# Fitting a nanobody to a stress-response A/B barrel protein

Two helices, their neighbouring loops and a little of one strand form the surface this nanobody covers. The target is a stress-response A/B barrel domain-containing protein from Alphaproteobacteria.

Target sequence: MTVQHIVMLEFNDGVDEDTRMTSLRAVEGLKDKIDGIERIESGKDFSGRAGEFTHAVIVTMRDREVLSAYGPHPAHKEVQGLLGPVVKTLWVIDFEPS

Starting nanobody: EVQLVESGGGLVQPGGSLRLSCAASGFTTPILFMAWYRQAPGKGRELVAGISLGGITLYADSVKGRFTISRDNAKNTLYLQMNSLRPEDTAVYYCAAIDENFEFGGDLAHWGQGTLVTVSS

Predicted starting complex, target first:
């Protein structure tokens, strides 16, 4: 059963577009560094209904074992360190498609 | 005990250069990200440049092309080469670091005491 790891985030005020894109590209790069990630997509909200959140990331993982390995993975920790200075708010939902 | 110690600040003329250093000690886990922030009088602290353990860099628009961040992972030392300095670069510059204990929603884990850079004729 695949796992959908959904992240909604808001960048800090004053974070320029190049920095935002560098950060998102680093997140997308995790697909090539962590086994079992099937897809990563990210994008800017255009609905106007996301409250404070400006962007979303969707990570599709093969199973819950991949999710368990994802959190402590050194590549994921590096990306967390990169996001720390530039992300104001971050919220996560994990689910298995029913 | 974790410590971050900045050095290299001083008085410099517009167009001049300075190199800041930050020595990190006491960390028990890898330092995932290191950064320079600055704070001018009456303003908030702002990110100037950052660098990840793997070498990914971030720069504020106001310093791109003039400042270069680097780190020596063997010495846990962070550098900022500042060229073509302008009066608006005048600020206290702070070193910051994030280790593996970092959690979103909190402040950066560790800060130095700062080093003053003054750019004036």
């Amino acid at each position: 059963m695949t796992v959908q790891h959904i992240v909604m985030l808001e960048f800090n005020d004053g974070v320029d577009e190049d920095t935002r894109m560098t950060s998102l590209r680093a997140v997308e790069g995790l697909k090539d560094k962590i086994d079992g990630i099937e897809r990563i997509e990210s994008g800017k909200d255009f609905s106007g209904r996301a409250g404070e959140f400006t962007h979303a990331v969707i990570v599709t993982m093969r199973d819950r074992e991949v999710l368990s390995a994802y959190g402590p993975h050194p590549a994921h920790k590096e990306v967390q360190g990169l996001l720390g200075p530039v992300v104001k708010t971050l919220w996560v939902i994990d689910f298995e498609p029913s | 005990e974790v410590q971050l110690v900045e050095s290299g600040g001083g008085l410099v003329q517009p167009g001049g250069s300075l190199r800041l250093s930050c020595a990190a000690s006491g960390f028990t886990t890898p330092i995932l990200f290191m950064a320079w922030y600055r704070q001018a009088p009456g303003k908030g602290r702002e990110l100037v440049a950052g660098i990840s353990l793997g070498g990914i860099t971030l720069y504020a628009d106001s310093v791109k092309g003039r400042f270069t961040i680097s780190r020596d992972n063997a010495k846990n030392t962070l550098y900022l080469q500042m060229n073509s300095l302008r009066p608006e670069d005048t600020a206290v510059y702070y070193c910051a670091a994030i280790d593996e204990n970092f959690e979103f929603g909190g402040d950066l884990a560790h800060w130095g005491q700062g080093t003053l850079v003054t750019v004036s004729s």

Numbering runs sequentially along each chain, not by an antibody scheme. All structures and shifts in binding here are computed predictions, not observations. Each candidate is built from, and judged against, the best design so far, called the incumbent. Changes are always to the binder.

## CDR2 and the target's helices

Binder S52 lies against target E78 and hydrogen-bonds to it. Is the binder improved by S52I?

Result: It appears not; predicted binding is far worse. No reliable binding pose emerges. Isoleucine lacks the hydroxyl and adds bulk, and either could be the cause.

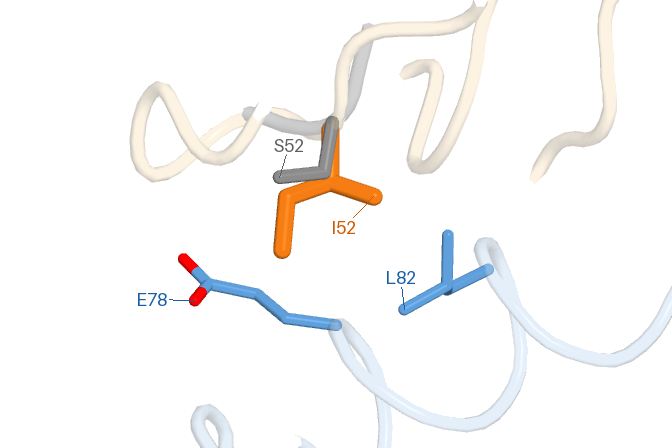
S52I beside target E78 and L82, with the old side chain gray, the new one orange and target residues blue. Each close-up shows one of several predicted models, with close polar atoms joined by dashes; the text goes by what most predictions agree on, which may be fewer bonds.

Binder G55 only grazes target E78. Would you keep G55K or drop it?

Result: Either way; predicted binding hardly shifts, and the incumbent stays. The lysine also just brushes E78, so the opposite charges apparently never pair usefully.

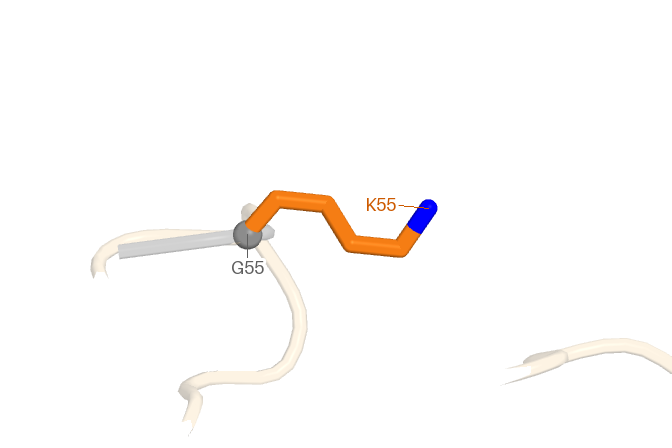
G55K, with no target residue near enough to draw.

Binder L58 rests on target T19, T22 and L82, while A109 in CDR3 has no lasting contact. Good or bad for binding: L58Y with A109D?

Result: Good, by prediction, and this candidate becomes the incumbent. Y58 keeps leucine's partners, reaches target V86 and hydrogen-bonds to the backbone of L82, which binder S52 now touches too. D109 stays clear of the target, so tyrosine's reach and hydroxyl are the likelier explanation, though neither change is tested alone.

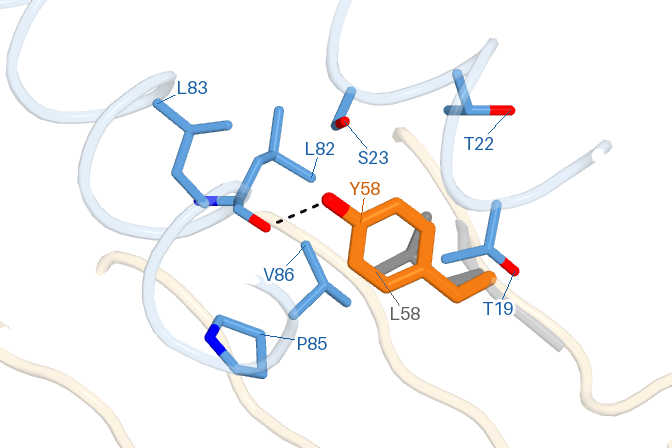
L58Y among target T19, T22, L82 and V86.

## CDR3, CDR2 and the target's glycine patch

Binder Y59 skims target D16 and T19, and binder I98 covers target G81 and G84. Do Y59F and I98F improve the binder?

Result: It appears not; modelled binding worsens. F59 remains peripheral, while F98 trades G81 for target P85, and binder S52 no longer nestles against target E78. The ring may fit this patch poorly, but the two changes cannot be separated.

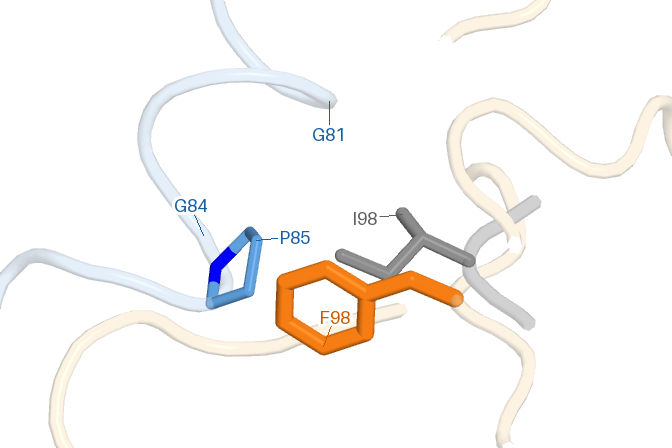
I98F against target G81, G84 and P85.

Binder F102 lies over target G84. Is F102S one to keep or to drop?

Result: Drop it; predicted binding suffers greatly. The candidate cannot be placed on the target with confidence. Glycine leaves the backbone exposed, and a broad ring probably covers it as serine cannot.

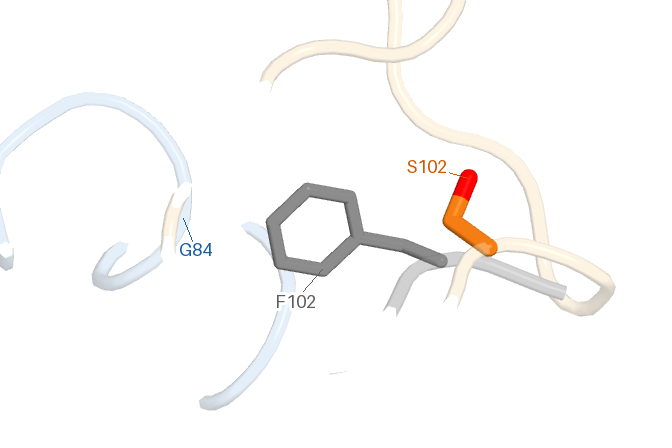
F102S beside target G84.

Binder I56 touches target L82, and binder I98 sits on target G81 and G84. Good or bad for binding: I56T with I98P?

Result: Very bad, in the model. T56 still meets L82, but P98 loses steady contact, the pose shifts, and binder S52 gives up its hydrogen bond to target E78. Proline may distort CDR3, although threonine could share the blame.

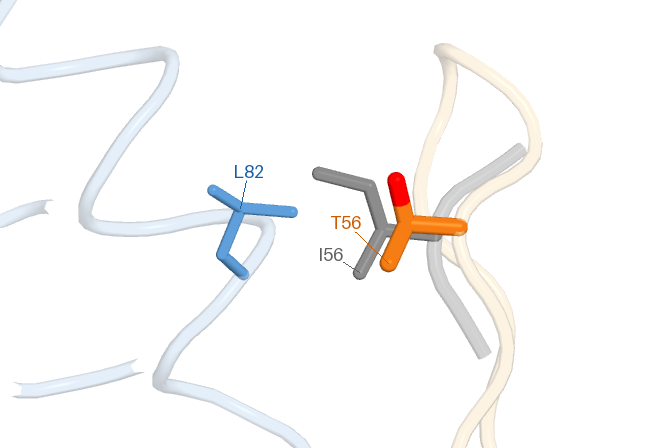
I56T near target L82, with the old binder laid onto the new pose.

With binder I98 still on target G81 and G84, does I98V alone improve the design?

Result: It appears not; computed binding weakens. Valine touches target P85 in place of the glycines. Being one carbon shorter, it probably cannot fill the space over G81.

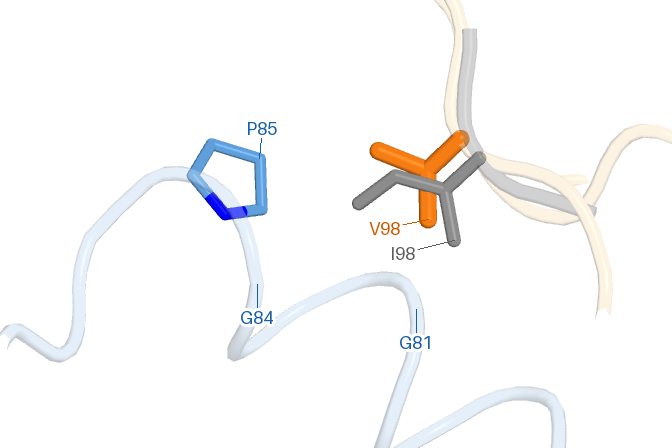
I98V with target G81, G84 and P85.

Binder D107 has no stable partner on the target. Would you keep D107P or drop it?

Result: Keep it; predicted binding improves, giving a new incumbent. P107 has no partner either, but binder I98 gains contact with target P85. Direct contacts do not explain the gain; proline may stiffen CDR3 in a useful shape.

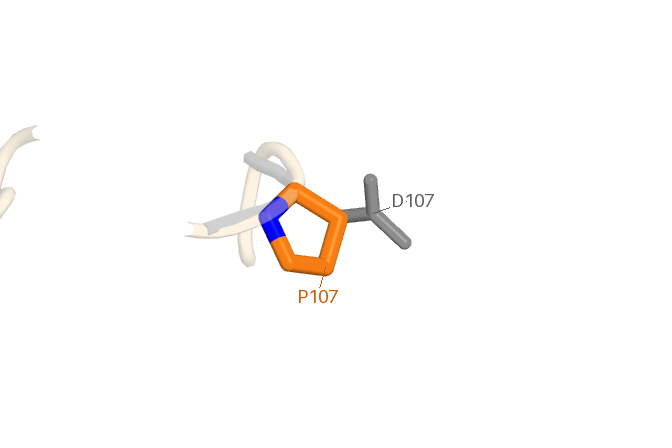
D107P, with no target residue within drawing range.

## CDR1 and CDR2 around target E78 and L82

Binder L32 leans on target K77, and binder L53 scarcely reaches target E78. Good or bad for binding: L32Y with L53I?

Result: Good, the model predicts, and both changes join the incumbent. Y32 spans K77 and E78, and I53 settles against E78, although binder I98 lets go of target G84. Fuller coverage of this helix probably helps, with each change's share unknown.

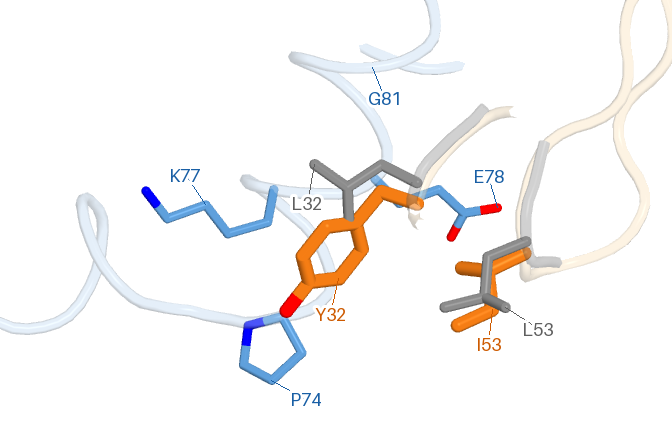
L32Y and L53I beside target P74, K77, E78 and G81.

Binder S52 hydrogen-bonds to target E78 and, like binder I56, touches target L82. Is the binder improved by S52W with I56M?

Result: It appears not; predicted binding falls steeply. No dependable pose is found. Tryptophan plausibly crowds a site suited to serine, echoing S52I, while methionine's effect remains unknown.

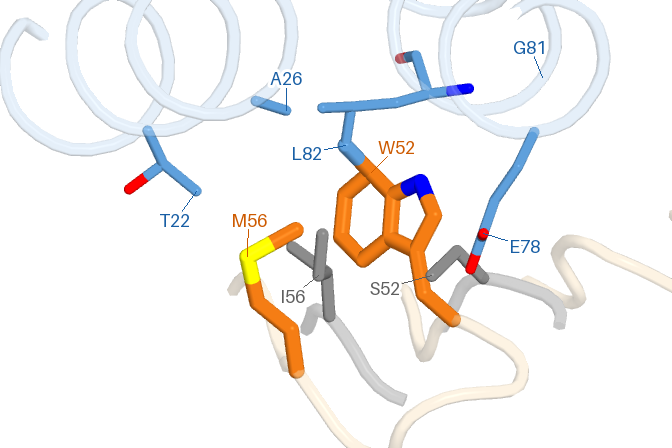
S52W and I56M among target T22, A26, E78, G81 and L82.

Binder Y58 contacts target T19, T22, L82 and V86, while binder I98 now covers target G81 and P85. Would you keep or drop Y58I with I98Q?

Result: Drop it; binding is expected to suffer. I58 loses T22, V86 and the hydrogen bond to L82, and Q98 only skims G81. Looser packing at either position could be responsible.

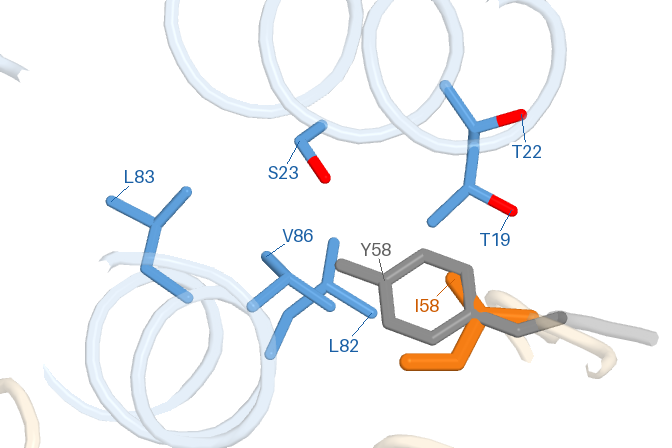
Y58I near target T19, T22, L82 and V86.

Binder Y32 lies along target K77 and E78. Good or bad for binding: Y32S?

Result: Bad, by a wide predicted margin. The model finds no convincing placement. Serine is probably too short to cover the carbon stretches of those charged side chains.

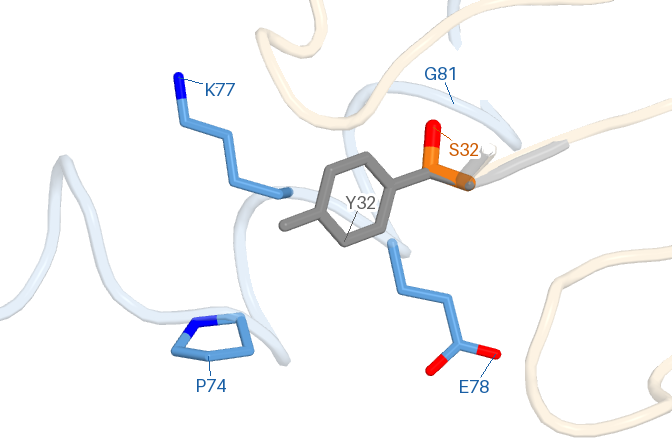
Y32S, laid onto the earlier design's pose, beside target P74, K77, E78 and G81.

Binder Y32 covers target K77 and E78, and binder Y58 bridges target T19, T22, L82 and V86. Do Y32N and Y58L improve the binder?

Result: It appears not; computed binding is much poorer. N32 retains both partners, but L58 loses V86 and the backbone hydrogen bond, and binder S52 parts from L82. Both smaller side chains probably bury less surface, though their effects are not separated.

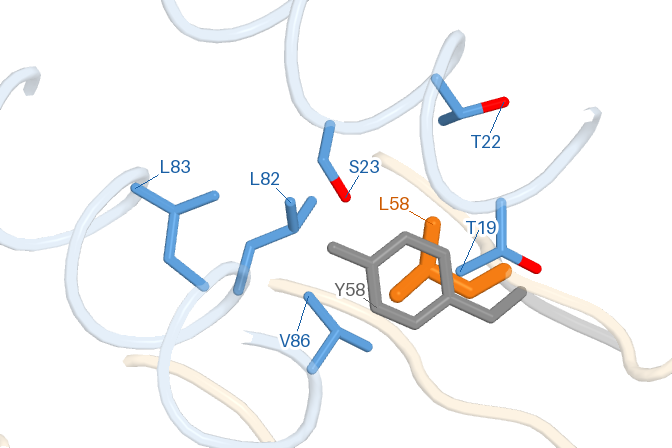
Y58L against target T19, T22, L82 and V86.

Binder S52 and the backbone of binder G54 both hydrogen-bond to target E78. Would you keep S52R with G54H, or drop it?

Result: Drop it; modelled binding suffers severely. No trustworthy pose remains. Arginine complements glutamate's charge, but the added bulk at either position may prevent the loop's close approach.

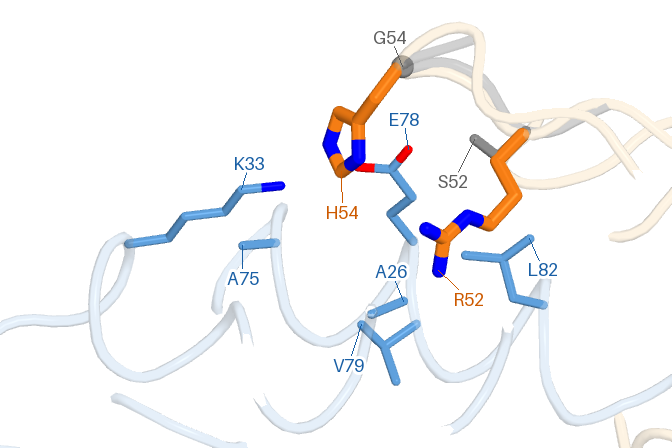
S52R and G54H, laid onto the earlier design's pose, near target A75, E78, V79 and L82.

Binder F33 presses on target G81, L82 and P85, and binder Y58 hydrogen-bonds to the L82 backbone. Good or bad for binding: F33N with Y58F?

Result: Very bad, according to the prediction. The pose becomes uncertain. One change removes a central hydrophobic ring and the other a bonding hydroxyl, and either loss may matter.

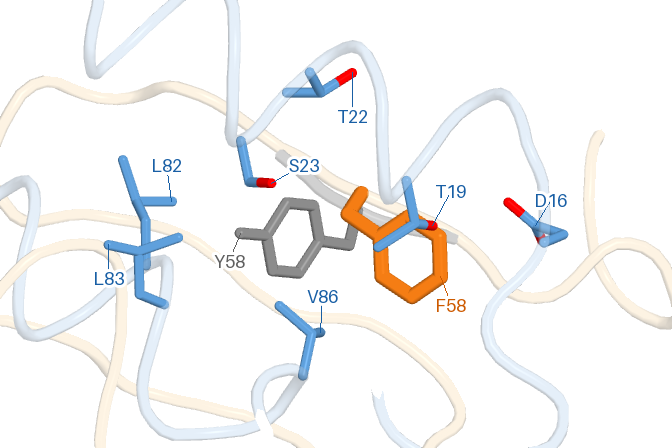
Y58F, laid onto the earlier design's pose, among target T19, T22, L82 and V86.

Binder Y58 fits among target T19, T22, L82 and V86. Is the binder improved by Y58E?

Result: It appears not; predicted binding drops sharply. E58 keeps L82 contact and hydrogen-bonds to target S23, but loses tyrosine's other partners and its backbone bond. A charged group seems a poor substitute for a ring in this largely nonpolar niche.

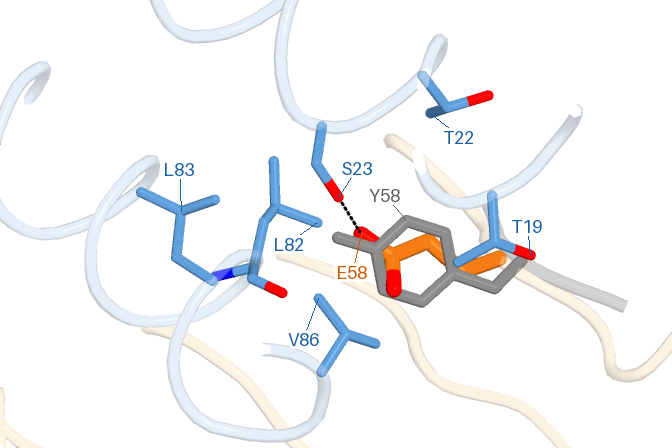
Y58E beside target T19, T22, S23, L82 and V86.

## The whole interface

The best design is the last incumbent, carrying L32Y, L53I, L58Y, D107P and A109D. It is predicted to bind far better than the start, with a confidently modelled interface.

Final nanobody: EVQLVESGGGLVQPGGSLRLSCAASGFTTPIYFMAWYRQAPGKGRELVAGISIGGITYYADSVKGRFTISRDNAKNTLYLQMNSLRPEDTAVYYCAAIDENFEFGGPLDHWGQGTLVTVSS

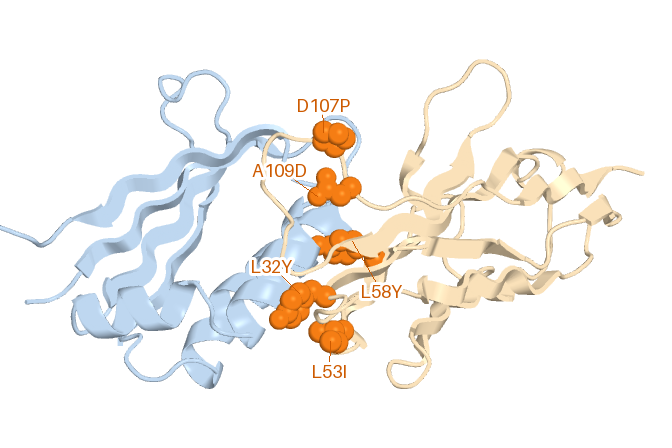
The final complex, with the target pale blue, the binder pale orange and side chains that differ from the start as orange spheres.

The predictions favor a binder that covers the target from K77 to V86 with aromatic and aliphatic side chains, held by a few hydrogen bonds. Around target K77 and E78, they favor a large side chain such as tyrosine at binder 32, together with isoleucine at 53, while small S52 and G54 supply the hydrogen bonds. Around target L82, they favor binder F33, I56 and a tyrosine at 58, which both packs and bonds to the backbone.

In CDR3, isoleucine at 98 best suits target G81, and a ring at 102 suits target G84. Proline is favored at 107 despite having no steady contact. Binder F104 on target Q80, L83, G84 and L90, and the salt bridge from binder K64 to target D18, extend the interface but go untested.

The predictions argue against bulk at binder 52, small polar residues in place of the contacting rings, glutamate at 58, and even modest trimming at 98.